The target is a SnoaL-like domain-containing protein from Streptomyces.

Target sequence: MRLTLTDPLSGTLHAFLTRHTVQERNKALALALVESANRGEPCLLTALFAPDRPLLVCDSVLADGDHVALRLTATTGTAARCLFAEFRFDGEGRITEHHTTPRADAGPPAVTDHHPLPPAPRRPQGLAER

Starting minibinder sequence: SSWRRPLRELKEEHMAREFTEEDLRKLKAFERELLAKREGLEEKKREYEKREGEMDARFQIRSIKAQIKLINGFLEVVRALRKKAEEALA

The predicted pose of the binder on its target:
């Protein structure tokens, strides 16, 4: 919060504006990615699912500070999966970090590098156990 | 949307306060600040609209529209508080 706000009313109004403006910006950018992926346009989210082209439904969106989390249902044919996509934004609204849990690839078999030990991802993204 | 209920609660919390002349001055100043922010966003949106064929510009336009919607809701609350303060101090 800004140290120049000494009036409780003024401080409250500025805190609200600061917090929610950034959060609304970031949520809108994340939802635009989902829409672009569903339109078949090249974007960050389309690249994460390649070569698959699931239909994505955003079930919930949450923002906290510079982070946005989406809960998605990804449907390919008759199969549906629940996924969480997380994004971090810079002050300019650019995505600087992203993570999908469980992974958005076609499956663990031959498509992925068998990962089980990617060197220090931010959190084990493929380990979305309980 | 996620800001509407917190905004309503903010309004209700402050509608019953004892307003001072300083509160009124600050509400007027904040209203002007919101209007200036909205105009800046409108100008930025117009710049992106000149590039409407670019995907990044379309993303920014959507983001700016969401921010303007929030500012418009916030302006409604600030104006209501200003009117209440004017009535209380008249």
């Amino acid at each position: 919060m800004r140290l120049t706000l000494t009036d409780p009313l003024s401080g409250t109004l500025h805190a609200f504006l600061t917090r929610h403006t950034v959060q609304e910006r970031n949520k809108a950018l994340a939802l635009a990615l989902v829409e672009s992926a569903n339109r078949g346009e090249p974007c960050l989210l389309t690249a994460l699912f390649a070569p698959d082209r699931p239909l994505l439904v955003c079930d919930s969106v949450l923002a906290d500070g510079d982070h946005v989390a989406l809960r998605l249902t990804a449907t390919t044919g008759t199969a549906a999966r629940c996924l969480f996509a997380e994004f971090r934004f810079d002050g300019e609204g650019r995505i600087t970090e992203h993570h999908t849990t469980p992974r958005a690839d076609a499956g663990p078999p031959a498509v992925t590098d068998h990962h089980p030990l990617p060197p220090a991802p931010r959190r084990p993204q493929g380990l979305a156990e309980r | 949307s996620s800001w509407r209920r917190p905004l309503r609660e903010l309004k209700e919390e402050h509608m019953a306060r004892e307003f001072t002349e300083e509160d009124l001055r600050k509400l007027k100043a904040f209203e002007r600040e919101l209007l200036a922010k909205r105009e800046g966003l409108e100008e930025k949106k117009r710049e992106y609209e000149k590039r409407e064929g670019e995907m990044d510009a379309r993303f920014q336009i959507r983001s700016i529209k969401a921010q303007i919607k929030l500012i418009n809701g916030f302006l409604e609350v600030v104006r209501a508080l200003r009117k209440k303060a004017e009535e209380a101090l008249a």

Every structure and binding outcome here comes from computation rather than experiment.

Do Pro6→Glu and Phe30→Met together improve, impair or maintain binding? They likely improve it. In the binder's first helix, Glu6 keeps proline's contact with target Phe16 and adds a salt bridge to Arg19 and a hydrogen bond to His20. In the second helix, Met30 still meets target Leu13 and His14 but gives up Leu17. The new polar pairings are a plausible reason, though neither change is tested alone. Both enter the running best.

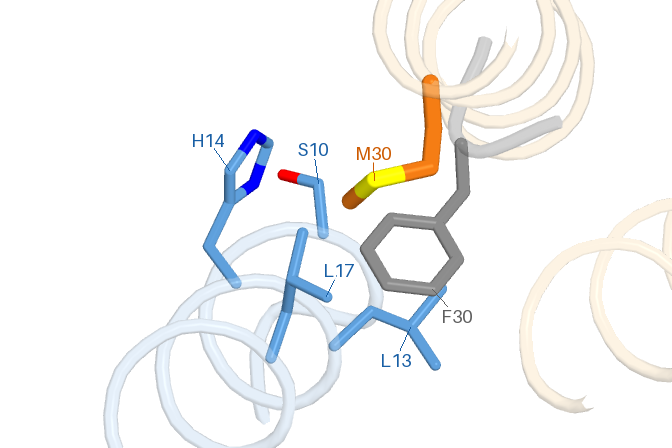
Phe30→Met beside target Leu13, His14 and Leu17, with the old side chain gray, the new one orange and target residues blue. The close-ups each come from a single predicted structure, whose polar contacts are dashed; the text counts only contacts that most of the models share.

How does Ala66→Val compare with the running best? It probably falls far short and is dropped. Ala66, in the binder's third helix, only grazes target Glu24 and Ala28. Valine presses against Glu24, the binder shifts, and contacts with target Leu9, Ser10 and Phe16 are lost. There may be too little room here for a branched side chain.

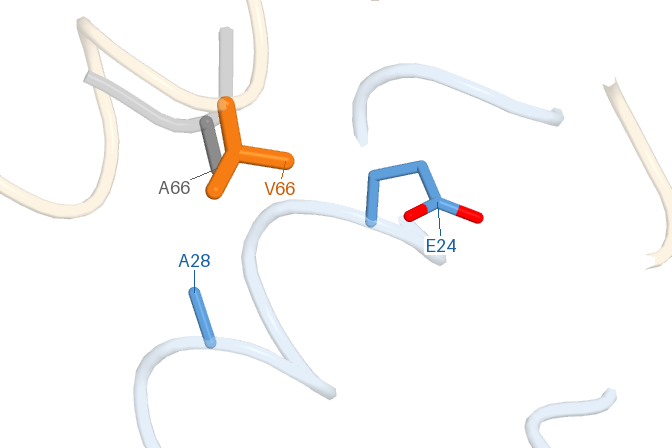
Ala66→Val beside target Glu24 and Ala28.

What is the binding outcome of Trp3→Tyr with Met30→Glu? Predicted binding is severely impaired, and both are discarded. Trp3 lies against target His20 and Glu24, hydrogen bonding to the latter, while Met30 covers Leu13 and His14. With the changes, the binder cannot be placed reliably. A charge beside a leucine could be costly, as could a smaller ring at position 3, but the two cannot be separated.

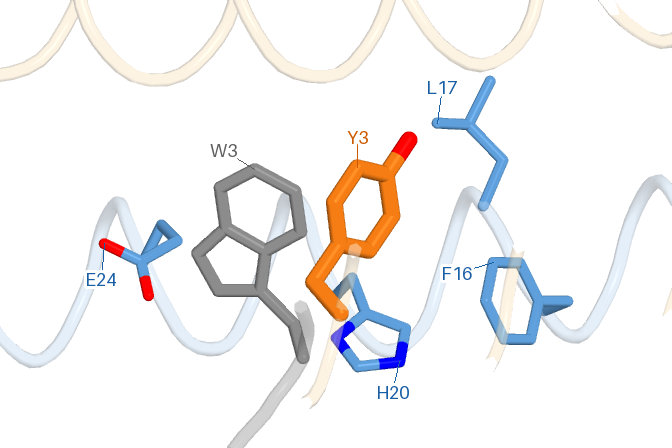
Trp3→Tyr with target Phe16, Leu17, His20 and Glu24.

Would you expect Leu34→Tyr and Gln67→Trp to help the binder engage the target? No, modelled engagement seems about the same. Tyr34 keeps target Leu17 and reaches Leu127. Trp67 keeps target Thr21 and Arg25, adding a hydrogen bond to the Thr21 backbone and contacts with Pro124 and Leu127. The binder shifts, however, and its Phe59 leaves target Ser36. The extra aromatic surface brings no net gain, so neither change is kept.

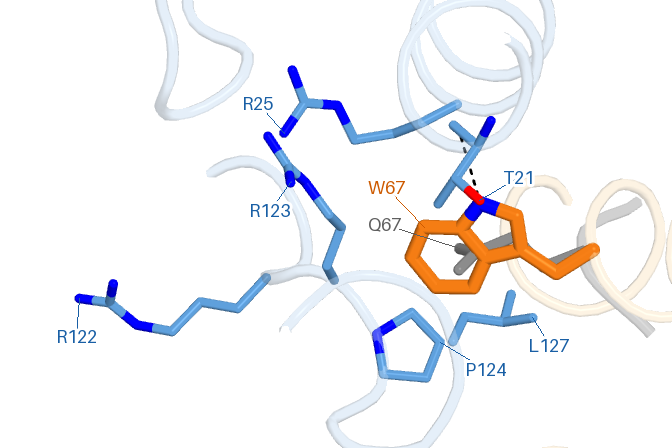
Gln67→Trp among target Thr21, Arg25, Pro124 and Leu127.

Is Arg17→Lys favourable or unfavourable for binding? It is predicted to be unfavourable. From the loop after the binder's first helix, Arg17 rests on target Leu9, which lysine scarcely reaches. The charge is preserved, so the loss may come from side-chain shape. Arginine stays.

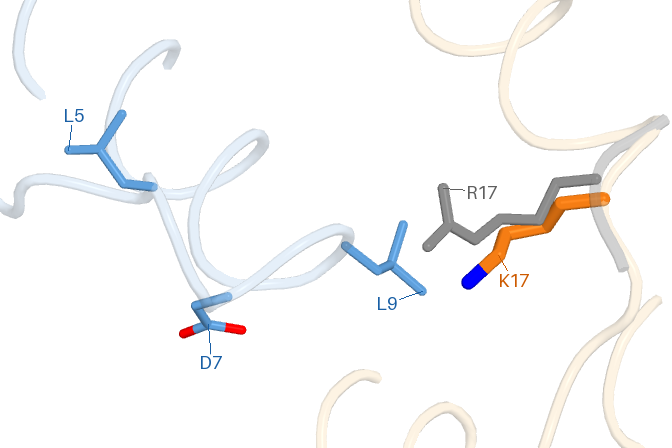
Arg17→Lys near target Leu5, Asp7 and Leu9.

Will Asp56→Leu strengthen binding, weaken it or leave it alone? It likely weakens it. Asp56, in the binder's third helix, only brushes target His115, and leucine finds no lasting partner. The contacts do not explain the decline, and aspartate is retained.

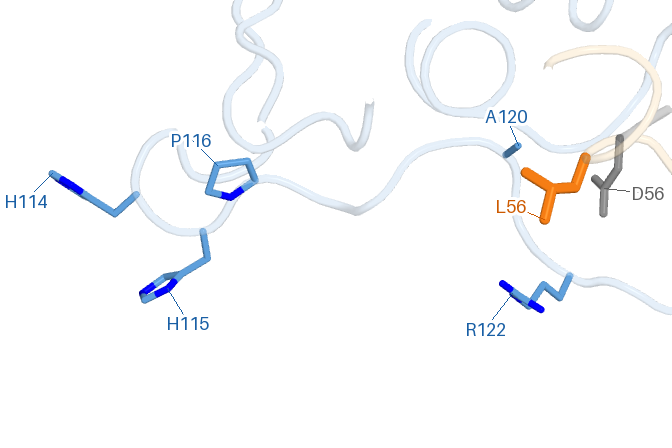
Asp56→Leu near target His114, His115 and Pro116.

How does the binder fare with Arg62→Tyr? It probably matches the running best, which stands. Tyrosine lies over target Ala28 and Ala32 as arginine does, but loses the salt bridge to Glu35. The binder shifts, and its Phe59 leaves target Leu29. Covering the small alanines may matter more here than pairing charges.

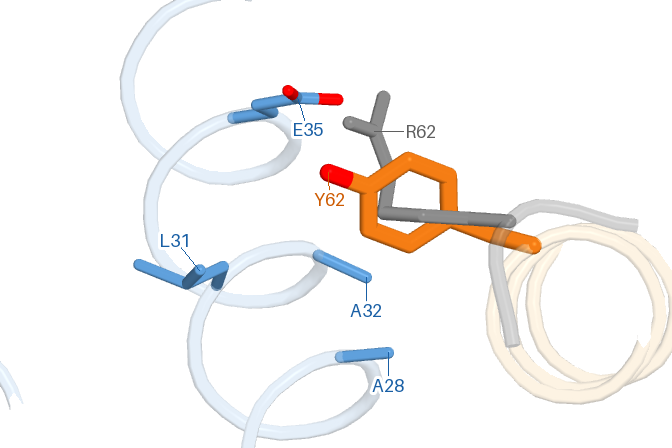
Arg62→Tyr with target Ala28, Leu31, Ala32 and Glu35.

What do Met55→Tyr and Phe59→Leu do to binding? They impair it in the prediction and are set aside. In the binder's third helix, Tyr55 trades target Glu41 for Ser36 and Cys43. Phe59 spans target Leu29, Ala32, Leu33 and Ser36, whereas leucine holds only Ala32. Uncovering this largely hydrophobic patch is a plausible cost, although Tyr55 may contribute.

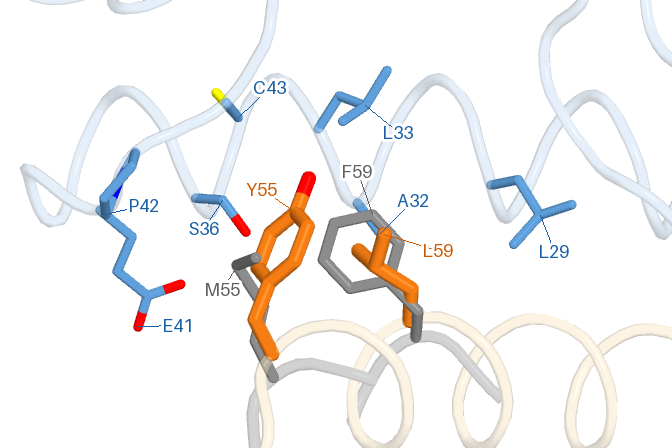
Phe59→Leu and Met55→Tyr with target Leu29, Ala32, Leu33, Ser36, Glu41 and Cys43.

Should Leu27→Ala with Asp56→Ile help engagement? No, the pair is expected to hinder it and is not kept. Leu27, in the binder's second helix, sits against target Leu9. Alanine hardly reaches that far, and binder Arg17 also loses Leu9. Ile56 has no stable target partner. Thinner cover over Leu9 may hurt, but replacing Asp56 is already costly by itself.

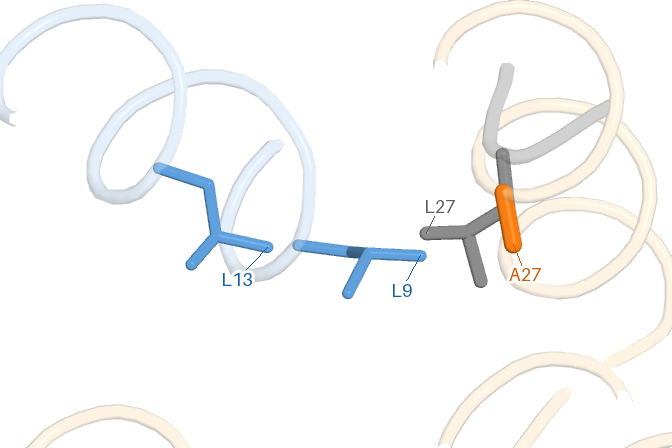
Leu27→Ala beside target Leu9 and Leu13.

Are Glu6→Lys and Ala66→Gly favourable or unfavourable? Together they look strongly unfavourable for computed binding, and both are dropped. Lys6 keeps target Phe16 but loses the polar bonds to Arg19 and His20, bringing a positive charge near the arginine. Gly66 only skims target Glu24 and may loosen its own helix. The binder shifts, shedding contacts with target Leu9, Ser10 and Leu17. Either change could be responsible.

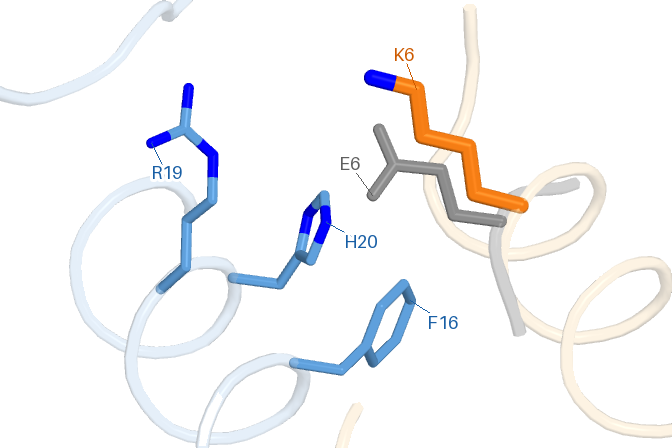
Glu6→Lys with target Phe16, Arg19 and His20.

Does Arg17→Met improve, impair or maintain binding? It likely maintains it, and the running best is unchanged. Methionine preserves the contact with target Leu9 that lysine weakens, while binder Met55 picks up target Cys43. This suggests that position 17 does not need a positive charge.

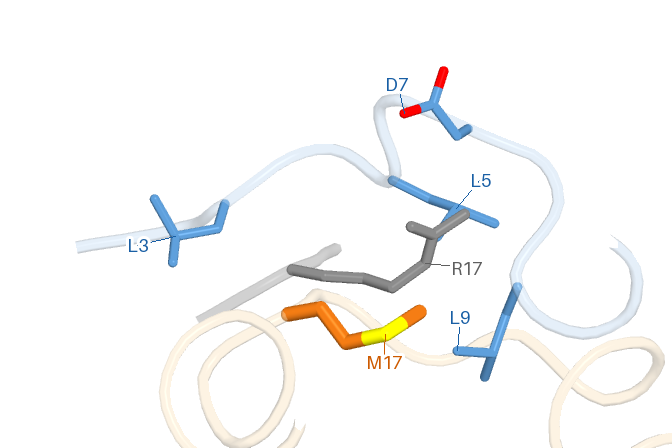
Arg17→Met near target Leu3, Leu5, Asp7 and Leu9.

How does His14→Phe measure up against the running best? It probably outperforms it. In the binder's first helix, histidine touches target Leu9, and phenylalanine meets both Leu9 and Thr12. A nonpolar ring plausibly suits the leucine and the threonine's methyl group better, even though binder Arg17 lets go of Leu9. Phe14 is carried forward.

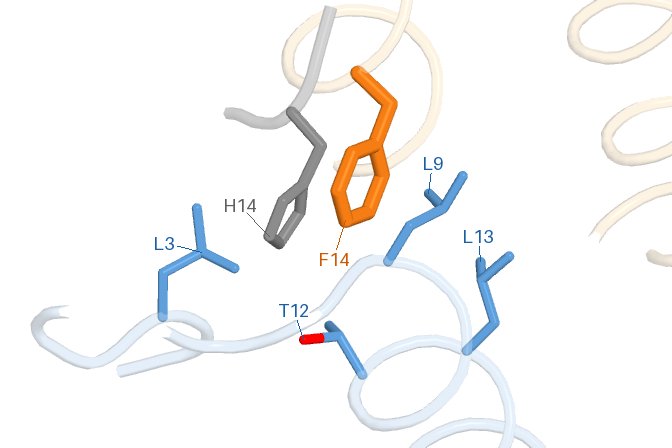
His14→Phe with target Leu9, Thr12 and Leu13.

What happens to binding with Glu13→Trp and Arg17→Trp? Predicted binding is essentially unchanged, and neither is adopted. Both original residues are now marginal, just skirting target Leu3. Trp13 finds no regular partner, while Trp17 settles on target Pro8. Elsewhere, binder Glu6, Lys26 and Leu70 lose target Phe16, Ser10 and Leu17 respectively, perhaps offsetting the gain.

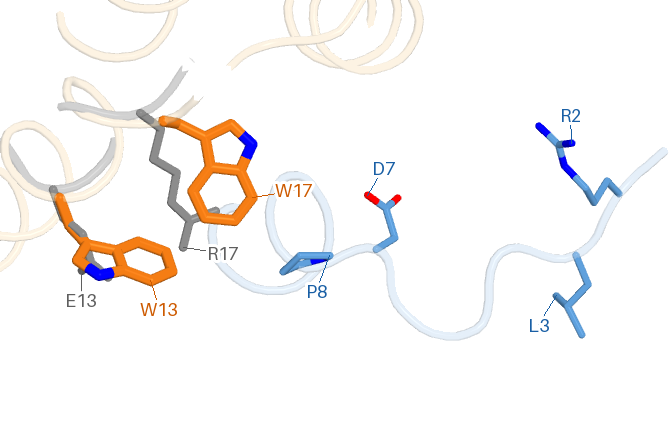
Arg17→Trp and Glu13→Trp near target Leu3, Asp7 and Pro8.

Would you expect Glu13→Val and Phe59→Val to aid engagement? No, they should hinder it, according to the prediction. Val13 makes no lasting target contact. Val59, like leucine earlier, keeps only target Ala32 and abandons Leu29, Leu33 and Ser36. Both steps involve a second change, but they suggest that position 59 needs reach as well as hydrophobicity. The pair is discarded.

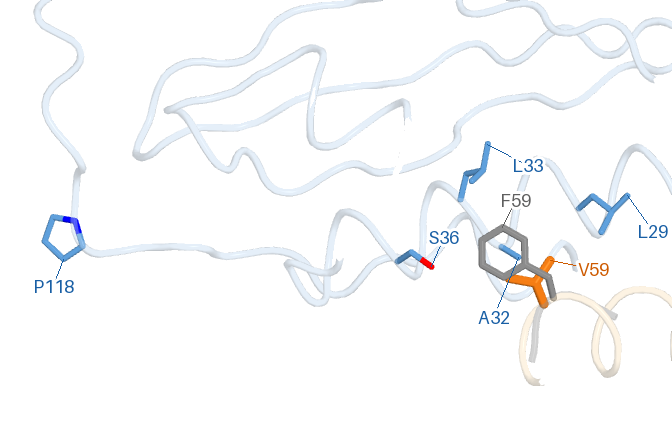
Phe59→Val with target Leu29, Ala32, Leu33 and Ser36.

Is the pairing of Leu27→Gln and Asp56→Asn favourable or unfavourable? Its computed effect is unfavourable, so it is left behind. Gln27 still meets target Leu9 but offers it a polar amide, and binder Asp23 loses that leucine. Neither aspartate nor asparagine at 56 holds the target steadily. A poorer match to Leu9 is plausible, yet this step also removes Asp56, leaving the cause open.

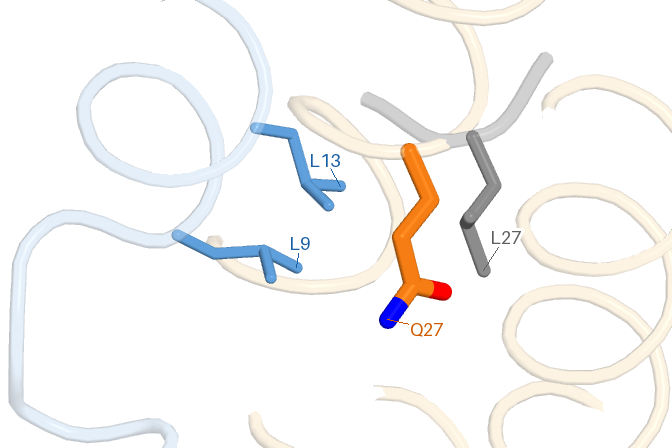
Leu27→Gln beside target Leu9 and Leu13.

Will Leu34→Ala with Phe59→Met raise binding, lower it or preserve it? They likely raise it. Ala34 nearly gives up target Leu17. Met59 loses target Ser36 but keeps Leu29, Ala32 and Leu33, and binder Glu6, Met55 and Gln67 gain contact with target His20, Cys43 and Arg25 respectively. A long, flexible methionine may fit the patch while letting the binder settle, though neither change can claim the credit alone. Both join the running best.

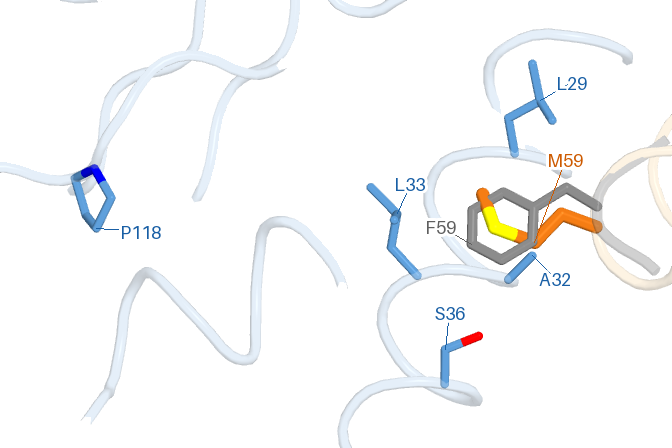
Phe59→Met with target Leu29, Ala32, Leu33 and Ser36.

How do Phe14→Leu and Leu70→Tyr compare with the running best? They probably match it and are not taken up. Leu14 keeps target Leu9 but loses Thr12. In the binder's third helix, Tyr70 retains target Phe16, His20 and Thr21, adds Leu17, and hydrogen bonds to the Phe16 backbone. A loss at one site may balance a gain at the other.

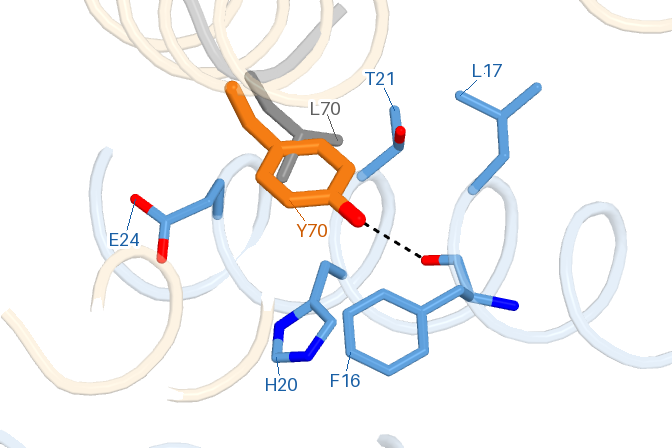
Leu70→Tyr among target Phe16, Leu17, His20 and Thr21.

What is the effect on binding of Glu6→Ile with Leu7→Met? Modelled binding is about unchanged, so the originals stay. Both binder positions still touch target Phe16, but isoleucine forfeits the salt bridge to Arg19 and the contacts with His20. Those polar bonds therefore appear dispensable here, perhaps because nonpolar contact with the phenylalanine compensates.

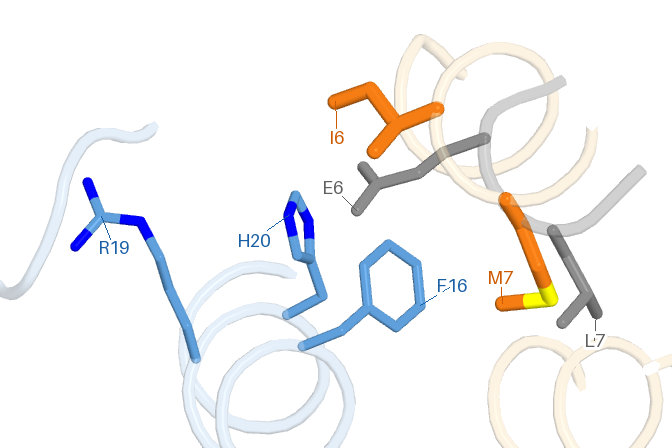
Glu6→Ile and Leu7→Met with target Phe16, Arg19 and His20.

Should Phe19→Trp and Glu33→Lys help the binder engage? No, predicted engagement seems unaffected, and neither is kept. In the binder's loop, Trp19 largely loses phenylalanine's contact with target Leu9, while Arg17 gains a salt bridge to target Asp7. Lys33 hydrogen bonds to target His14 as glutamate does, which is plausible because histidine can both donate and accept.

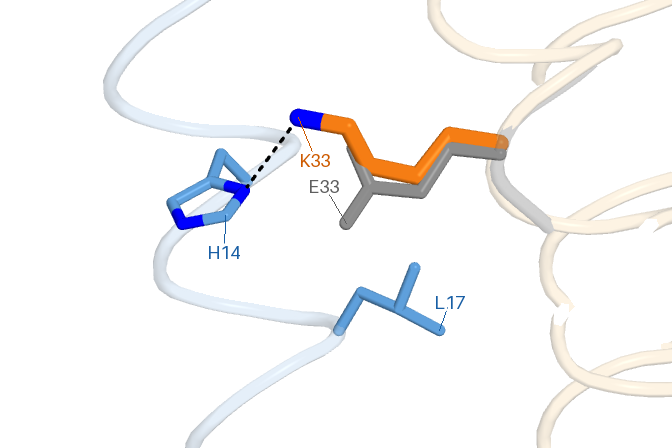
Glu33→Lys beside target His14 and Leu17.

The best design overall carries Pro6→Glu, His14→Phe, Phe30→Met, Leu34→Ala and Phe59→Met. It is predicted to bind far better than the start, with a confidently modelled interface.

Final sequence: SSWRRELRELKEEFMAREFTEEDLRKLKAMEREALAKREGLEEKKREYEKREGEMDARMQIRSIKAQIKLINGFLEVVRALRKKAEEALA

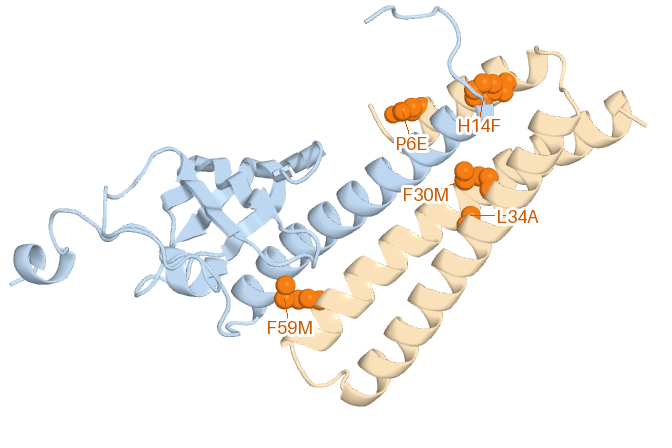
The whole final complex, with the target pale blue, the binder pale orange and side chains that differ from the start as orange spheres.

The predictions favour a binder that lays nonpolar side chains along the target's helices from Leu9 to Leu33. Around target Leu9, they favour phenylalanine over histidine at binder position 14, alongside Phe19 and Leu27. Binder Leu7, Leu10, Met30, Leu70 and Phe74 share the cover of target Leu13, Phe16 and Leu17, with Trp3 against His20 and Glu24. Position 59 appears to need a long hydrophobic side chain, methionine or phenylalanine, that spans target Leu29, Ala32 and Leu33. Alanine is preferred at 66, facing target Glu24 and Ala28.

The polar pairings look more adaptable. Binder Glu6, Glu33 and Arg62 pair with target Arg19, His14 and Glu35 respectively, yet designs with Ile6, Lys33 or Tyr62 hold level. Added tryptophans at 13, 17 and 67 bring no net gain in the combinations tried.

The predictions argue against valine at 66, lysine at 17 and replacing Asp56, despite its marginal target contact. On the weaker evidence of paired changes, they also discourage leucine or valine at 59, alanine or glutamine at 27, Tyr3 with Glu30, and Lys6 with Gly66.